Scientist: The target is a DUF982 domain-containing protein from Rhizobium, possibly just one domain of it: MKWHRSGEFSPLMLVVNGPEKYKLVATLWEAANMLTACWPIDDGEEYLTAIRACRDALHGDVSAEDAREALIRAADEAGIPVITVVH

The starting binder is a nanobody: QVQLQESGGGLVQPGGSLRLSCAASGFAFSSYNMRWYRQAPGEEREFVAFIIRDTGFTNYADSVKGRFTISRDNGKNTLYLQMNSLKPEDTAVYFCVARGGRGGRSWGQGTQVTVSS

Co-folded model of the target and the binder:
């Protein structure tokens, strides 16, 4: 059974409402929603790059993991802590 | 100074359509990401739709996907929201929102949309 579909990536946990609130993001759609609906700053280069990466990944031009990495950079730019699975 | 003025709201029957406009001035409209939000009485403001400044990327709240379309005309400095298949739960004041550069979000005054039989 495929657990990974087009548009899925290795999950990220974003800290969105202080230390007690986490948002799990594991799909391009969830990433796009985070970036467009409630992102705290949207005047940064990494923010725009992340939106473009999500669009490109939805079109199949880059991987979902590439969009995931762009989201991590956008979160860092915005001061949003990201928790990734540590190896 | 960013100035935003919404228009096109009104009373409409369920299943009807409206087109909202947001006239922008006082800034380089084409350099701004634009959003629509709405607020029903006693509720928090709710995201409705987003359009990026330079690539035409759009996104929508789940509750309006397939029914609402955000668009912009940079030549006329105007943001639009086409609302089709309107439902009573779409009743709210609708705001256009601009953000770009270093500032926080700039809000319009809002336009009332009422969906009632």

Numbering runs sequentially along each chain, with no antibody scheme. Where do they meet?

Colleague: On a helical face of the target that includes T36, I51, R52 and R55, and on the neighboring loop from W39 to D43. The nanobody uses all three CDR loops and some framework. Every structure and binding effect here is inferred by computation, not observed.

Scientist: What comes of I to D at position 52 and D to S at position 54, in CDR2?

Colleague: That design ranks lower than the start and has no reliable pose. Originally, binder I52 rests against target I51, and binder D54 forms a salt bridge with target R52. The swaps put a charge at a hydrophobic contact and remove one from an ion pair, so either could be responsible.

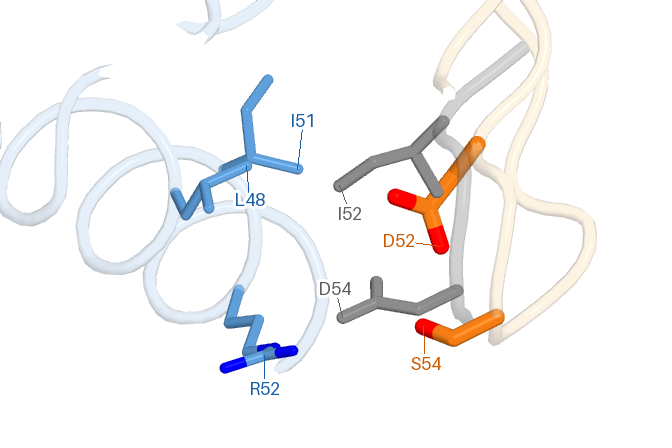
Positions 52 (I to D) and 54 (D to S) near target L48, I51 and R52, with old side chains gray, new ones orange and target residues blue. Throughout, dashed lines are the polar contacts of just the one model drawn; some don't hold up in repeat predictions, and the text doesn't count them.

Scientist: And F to L at both positions 50 and 57?

Colleague: It scores below the start. Both CDR2 rings lie against target T36 and I51, and F57 also reaches target R55. Leucine stays hydrophobic but may cover that surface less well. With no dependable placement, its contacts are unknown.

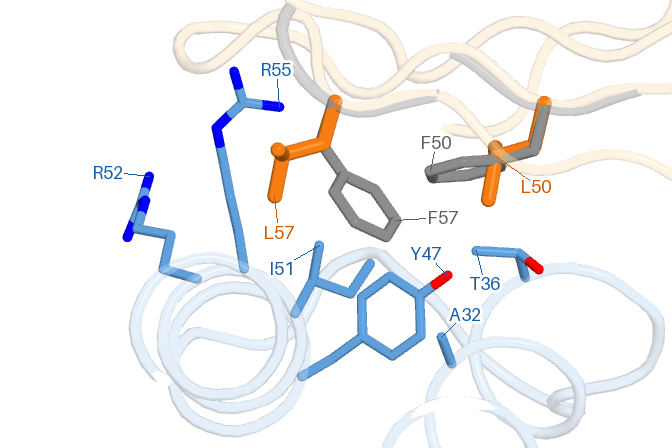
F to L at positions 50 and 57, laid onto the earlier pose near target T36, I51 and R55.

Scientist: How about S to R at position 31, in CDR1, with R to L at position 105, in CDR3?

Colleague: The two designs rank about level, so the start stays. Position 31 makes no lasting contact either way, and binder R105 only grazes target W39. Elsewhere, binder N33 gains contact with target D42 while binder R99 loses its salt bridge to it, possibly an even trade.

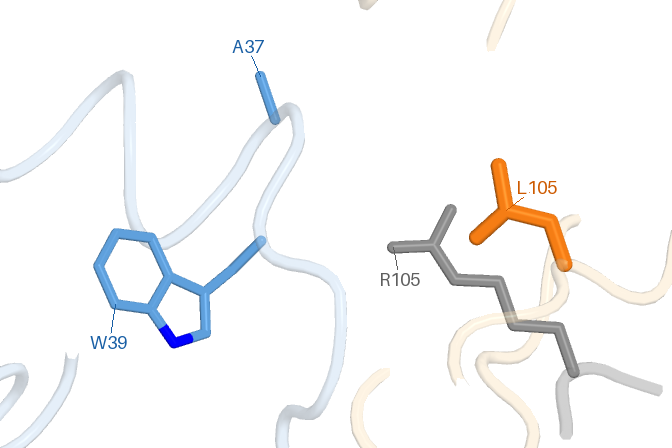
R to L at position 105, with target A37 and W39.

Scientist: Suppose it is F to Y at position 50, with F to L at position 57?

Colleague: The pair is expected to reduce affinity, and the pose is uncertain. Tyrosine keeps the ring but brings a hydroxyl toward target T36 and I51. That may fit poorly, though losing the ring at binder position 57 could explain the result alone.

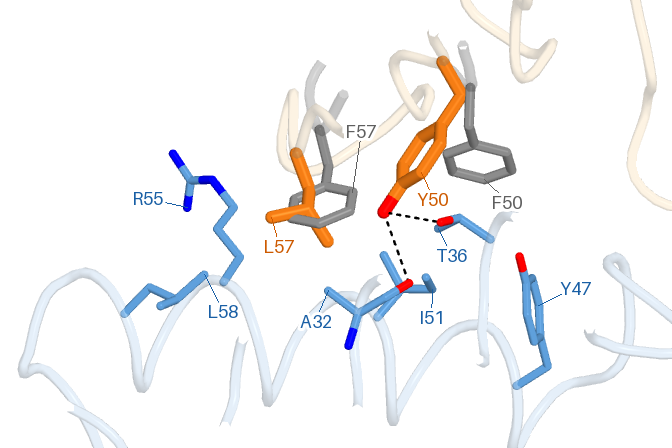
F to Y at position 50 and F to L at position 57, near target T36, I51 and R55.

Scientist: What about N to Q at position 33, in CDR1, and R to S at position 53, in CDR2?

Colleague: This ranks below the start, without a trustworthy pose. Binder N33 hydrogen-bonds to the backbone of target D42, whereas binder R53 merely brushes target L48. Glutamine's extra carbon might misplace the amide, but the swaps are not separated.

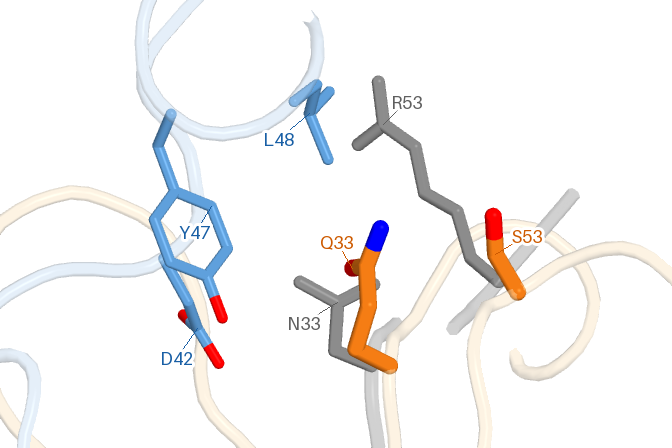
N to Q at position 33 and R to S at position 53, with target D42, Y47 and L48.

Scientist: And F to K at position 50, with G to A at position 101, in CDR3?

Colleague: It scores lower, and the binder finds no convincing placement. Binder G101 only skims target D43. The larger change is probably the lysine, which puts a charge where a ring covers target T36 and I51.

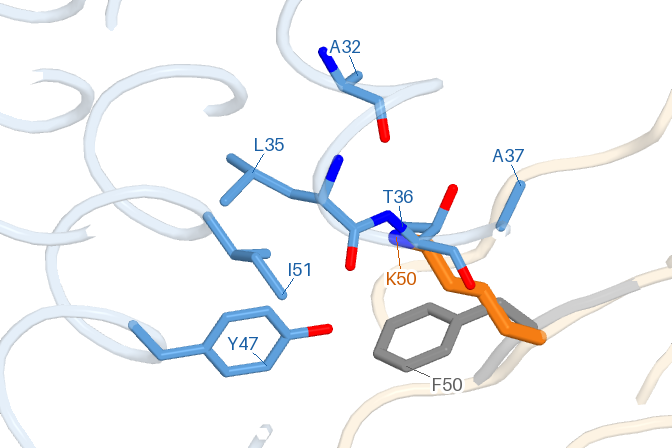
F to K at position 50, laid onto the earlier pose near target T36, Y47 and I51.

Scientist: What happens with N to F at position 59, in CDR2, and G to N at position 103, in CDR3?

Colleague: The design ranks higher than the start, and both swaps carry forward. Binder N59 hydrogen-bonds to target N33 and T36; phenylalanine instead lies across those two plus target W29 and A32. Binder G56 and D62 also gain hydrogen bonds, to target R55 and W29 respectively. Broader packing plausibly outweighs the lost bonds, although N103, with no stable contact, could contribute indirectly.

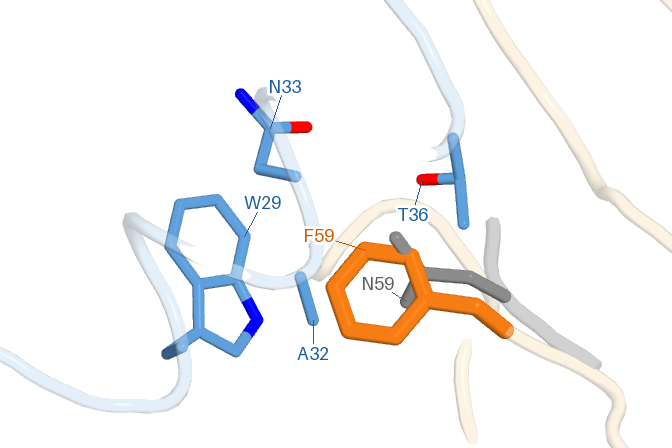
N to F at position 59, with target W29, A32, N33 and T36.

Scientist: From there, R to P at position 35, in CDR1, and F to M at position 57?

Colleague: That scores far below the best design so far, with no credible pose. Binder R35 hydrogen-bonds to the backbone of target T36 and forms a salt bridge with target D42. Proline can do neither and may distort the strand, while methionine removes the ring against target I51 and R55.

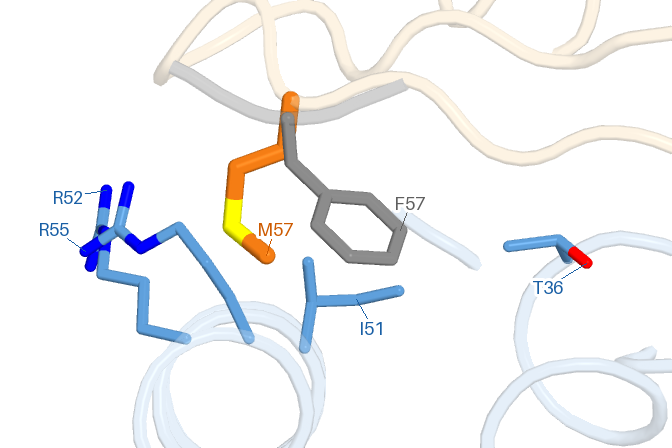
F to M at position 57, laid onto the earlier pose near target I51 and R55.

Scientist: What does R to G at position 99, in CDR3, do alone?

Colleague: It is expected to enhance affinity, so it stays. The arginine's salt bridge to target D42 goes, and glycine hardly reaches that residue. However, binder G100 now hydrogen-bonds to D42 through its backbone, and binder R105 bonds to the backbone of target W39. Removing the arginine may let CDR3 settle better along the target loop.

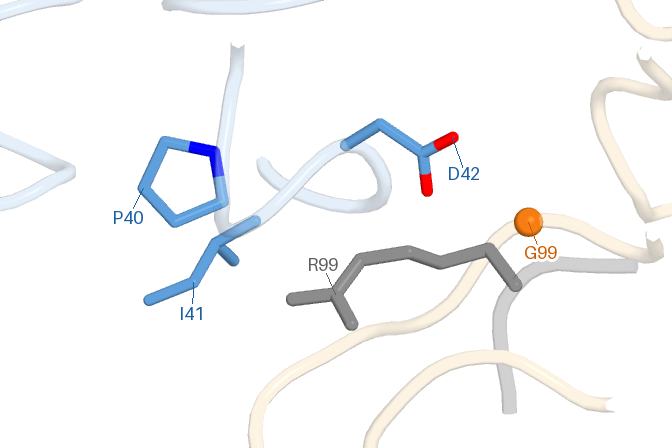
R to G at position 99, with target P40, I41 and D42.

Scientist: Then R to H at position 35 and G to H at position 100?

Colleague: The result ranks far lower than the best design so far. Binder H35 keeps the bond to the backbone of target T36 but loses the D42 salt bridge and a hydrogen bond to target Y47. Binder H100 loses glycine's backbone bonds to D42. Both swaps loosen the hold on that aspartate, which probably explains the drop.

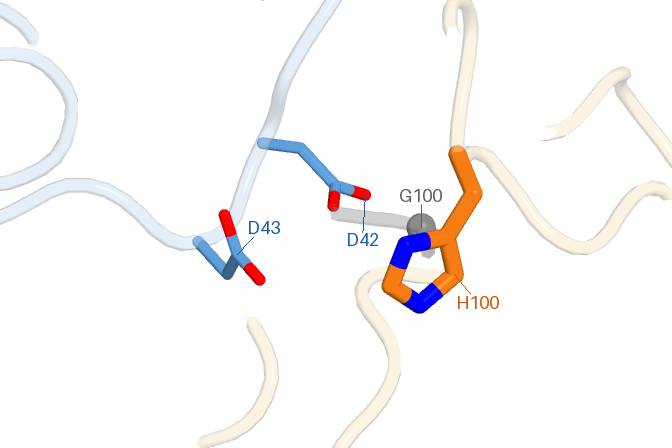
G to H at position 100, with target D42 and D43.

Scientist: How does G to D at position 56, in CDR2, fare with F to S at position 59?

Colleague: It ranks lower. The new aspartate forms a salt bridge with target R52 and a backbone hydrogen bond to target R55. Serine, though, retains only target T36 from the phenylalanine's patch. The added ion pair apparently cannot repay that lost packing.

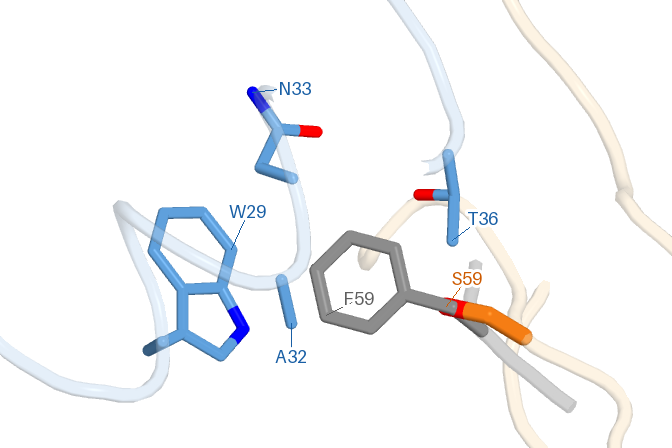
F to S at position 59, with target W29, A32, N33 and T36.

Scientist: And R to K at position 53, with F to Y at position 57?

Colleague: A reduction in affinity is expected. Lysine grazes target L48 just as arginine does. Tyrosine trades target I51 for R52, keeps R55 and hydrogen-bonds to target D56, while binder F59 picks up I51 and R55. The hydroxyl may pull the ring from a better seat.

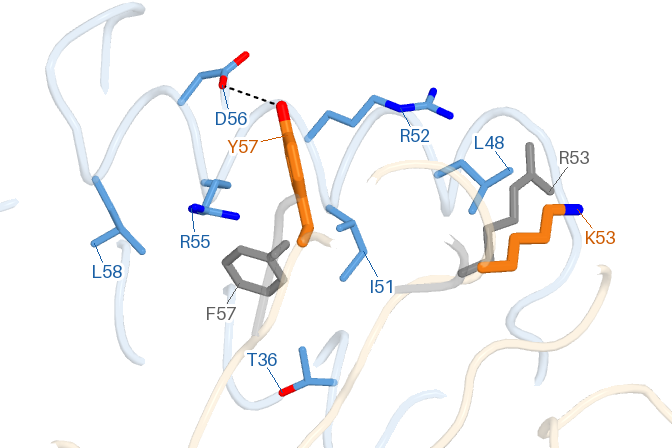
R to K at position 53 and F to Y at position 57, near target L48, I51, R52, R55 and D56.

Scientist: What about I to L at position 52 and R to H at position 53?

Colleague: This scores above the best design so far and replaces it. Leucine keeps the contact with target I51 but gives up L48. Histidine hydrogen-bonds to target R52, where the binder's arginine only brushed L48. That bond and less positive charge near R52 could both help, though neither swap is isolated.

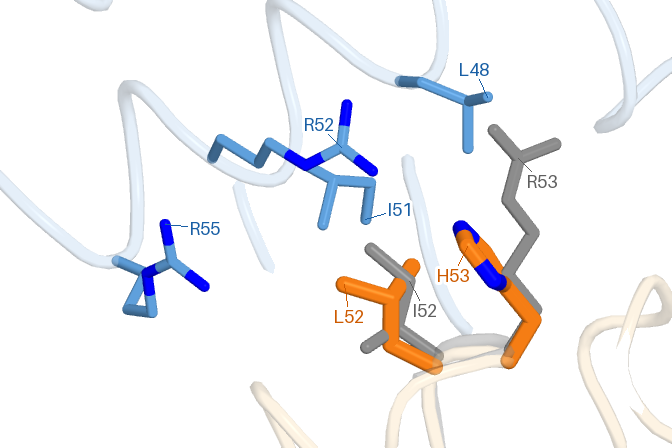
I to L at position 52 and R to H at position 53, with target L48, I51 and R52.

Scientist: Next, N to Y at position 33 and F to L at position 50?

Colleague: The design ranks far lower and has no well-defined pose. Binder N33 nestles against target D42 and bonds to its backbone, where tyrosine may be too bulky. Leucine also removes the ring over target T36 and I51.

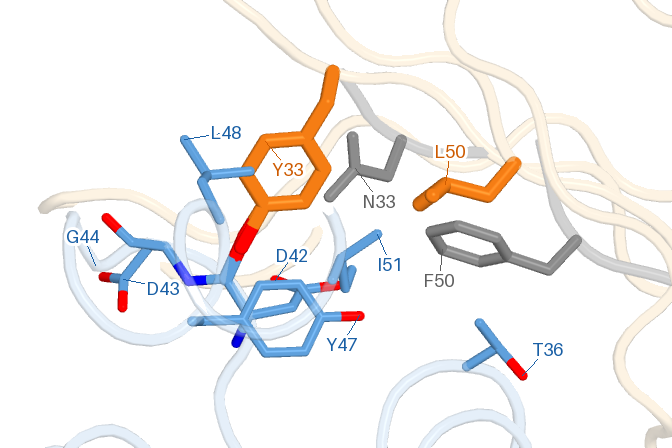
N to Y at position 33 and F to L at position 50, near target T36, D42 and I51.

Scientist: And G to V at position 104, in CDR3?

Colleague: It scores about the same and is not kept. Neither residue holds a contact with the target. Binder R102 gains packing against target I41, and binder R105 a salt bridge with target D42, without a clear predicted benefit.

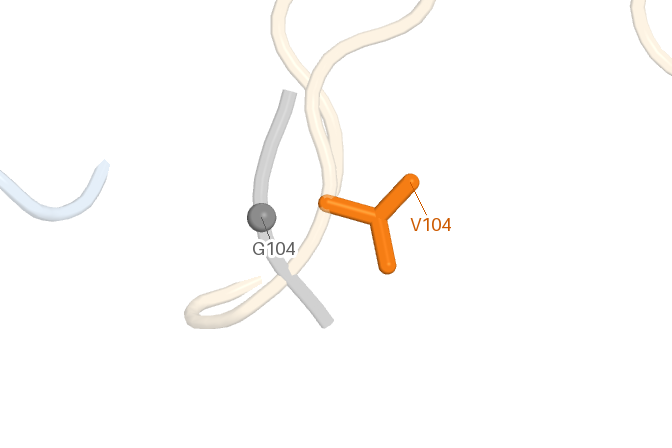
G to V at position 104, with no target residue close enough to draw.

Scientist: What if Y to T at position 32, in CDR1, accompanies G to V at position 104?

Colleague: Together they rank higher, and both carry forward. Neither position steadily touches the target, but binder F57 now reaches target L58, and binder N103 bonds to the backbone of target D42. Since valine alone is neutral, threonine seems to matter, by itself or with valine. The contacts don't show how.

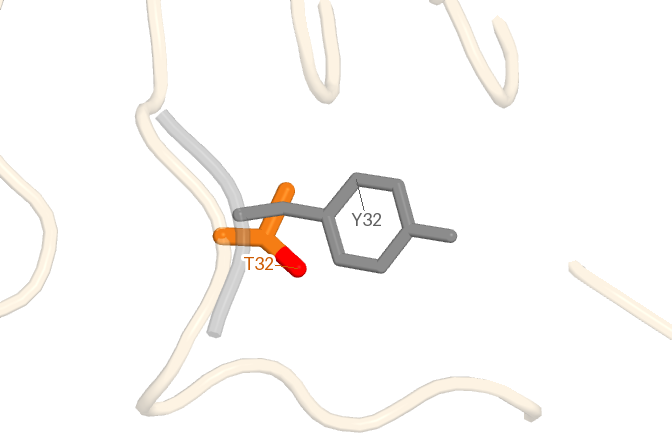
Y to T at position 32, with no target residue close enough to draw.

Scientist: How about R to T at position 35 and G to N at position 56?

Colleague: These are expected to reduce affinity. Binder N56 preserves the backbone bond to target R55, but the short threonine loses the arginine's links to target T36, D42 and Y47. Binder Y37 also loses its bond to the backbone of target A37. New backbone bonds from CDR3 evidently don't compensate.

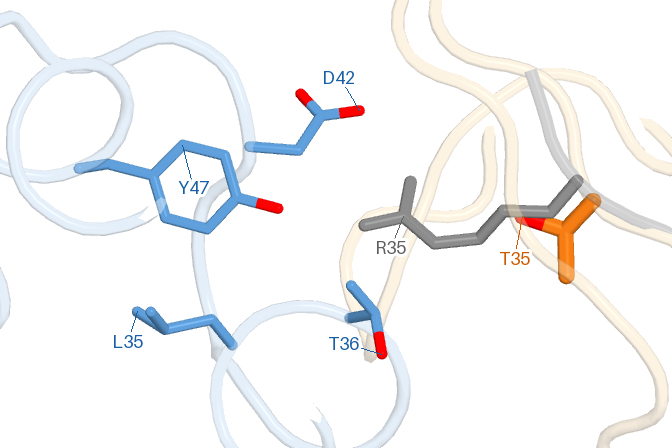
R to T at position 35, with target L35, T36, D42 and Y47.

Scientist: And G to M at position 99?

Colleague: It ranks level with the best design so far, so glycine stays. Methionine lies against target P40, I41 and D42, while binder R102 and N103 exchange old backbone bonds for new ones. A long side chain is thus tolerated, suggesting that arginine's drawback is more than size.

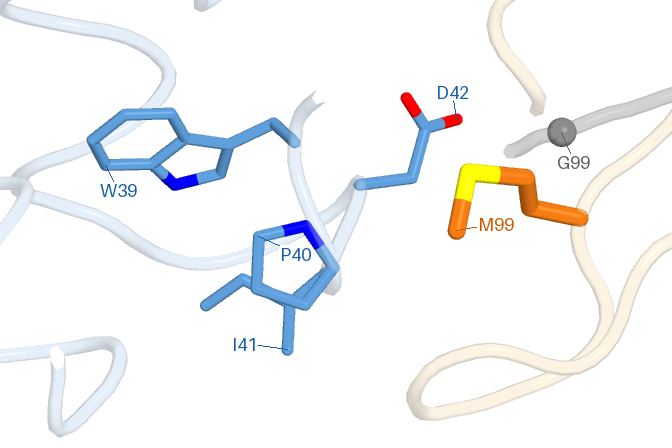
G to M at position 99, with target W39, P40, I41 and D42.

Scientist: Which design is best overall?

Colleague: The one carrying T32, L52, H53, F59, G99, N103 and V104. It ranks far higher than the start, with a confidently predicted interface: QVQLQESGGGLVQPGGSLRLSCAASGFAFSSTNMRWYRQAPGEEREFVAFILHDTGFTFYADSVKGRFTISRDNGKNTLYLQMNSLKPEDTAVYFCVAGGGRNVRSWGQGTQVTVSS

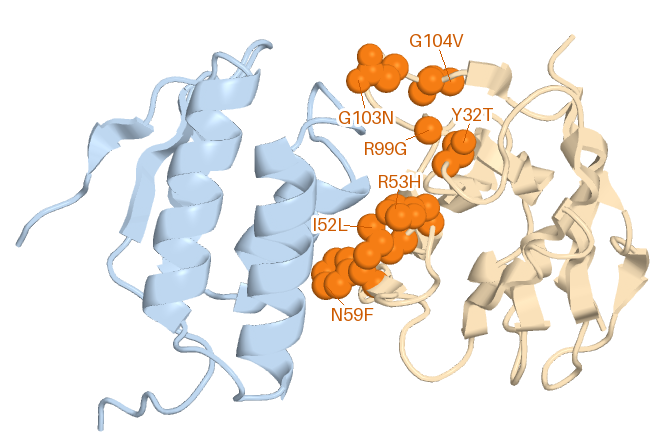
The final complex, with the target pale blue, the binder pale orange and side chains differing from the start as orange spheres.

Scientist: So what does this target want from a binder?

Colleague: On the helices, the predictions favor phenylalanines at binder positions 50, 57 and 59, covering target W29, T36, I51 and R55. They favor an aliphatic residue at 52 against target I51, with H53 and D54 facing target R52. Framework Y37 and F47 sit by target A37, though neither is varied.

Around target D42, they favor the binder's compact N33, long charged R35 and backbone-level bonds from CDR3, with glycine or methionine over arginine at 99. Most swaps come in pairs, so individual roles remain inferences. Still, the predictions argue against shortening R35, enlarging N33, or replacing those three phenylalanines with nonaromatic or more polar side chains.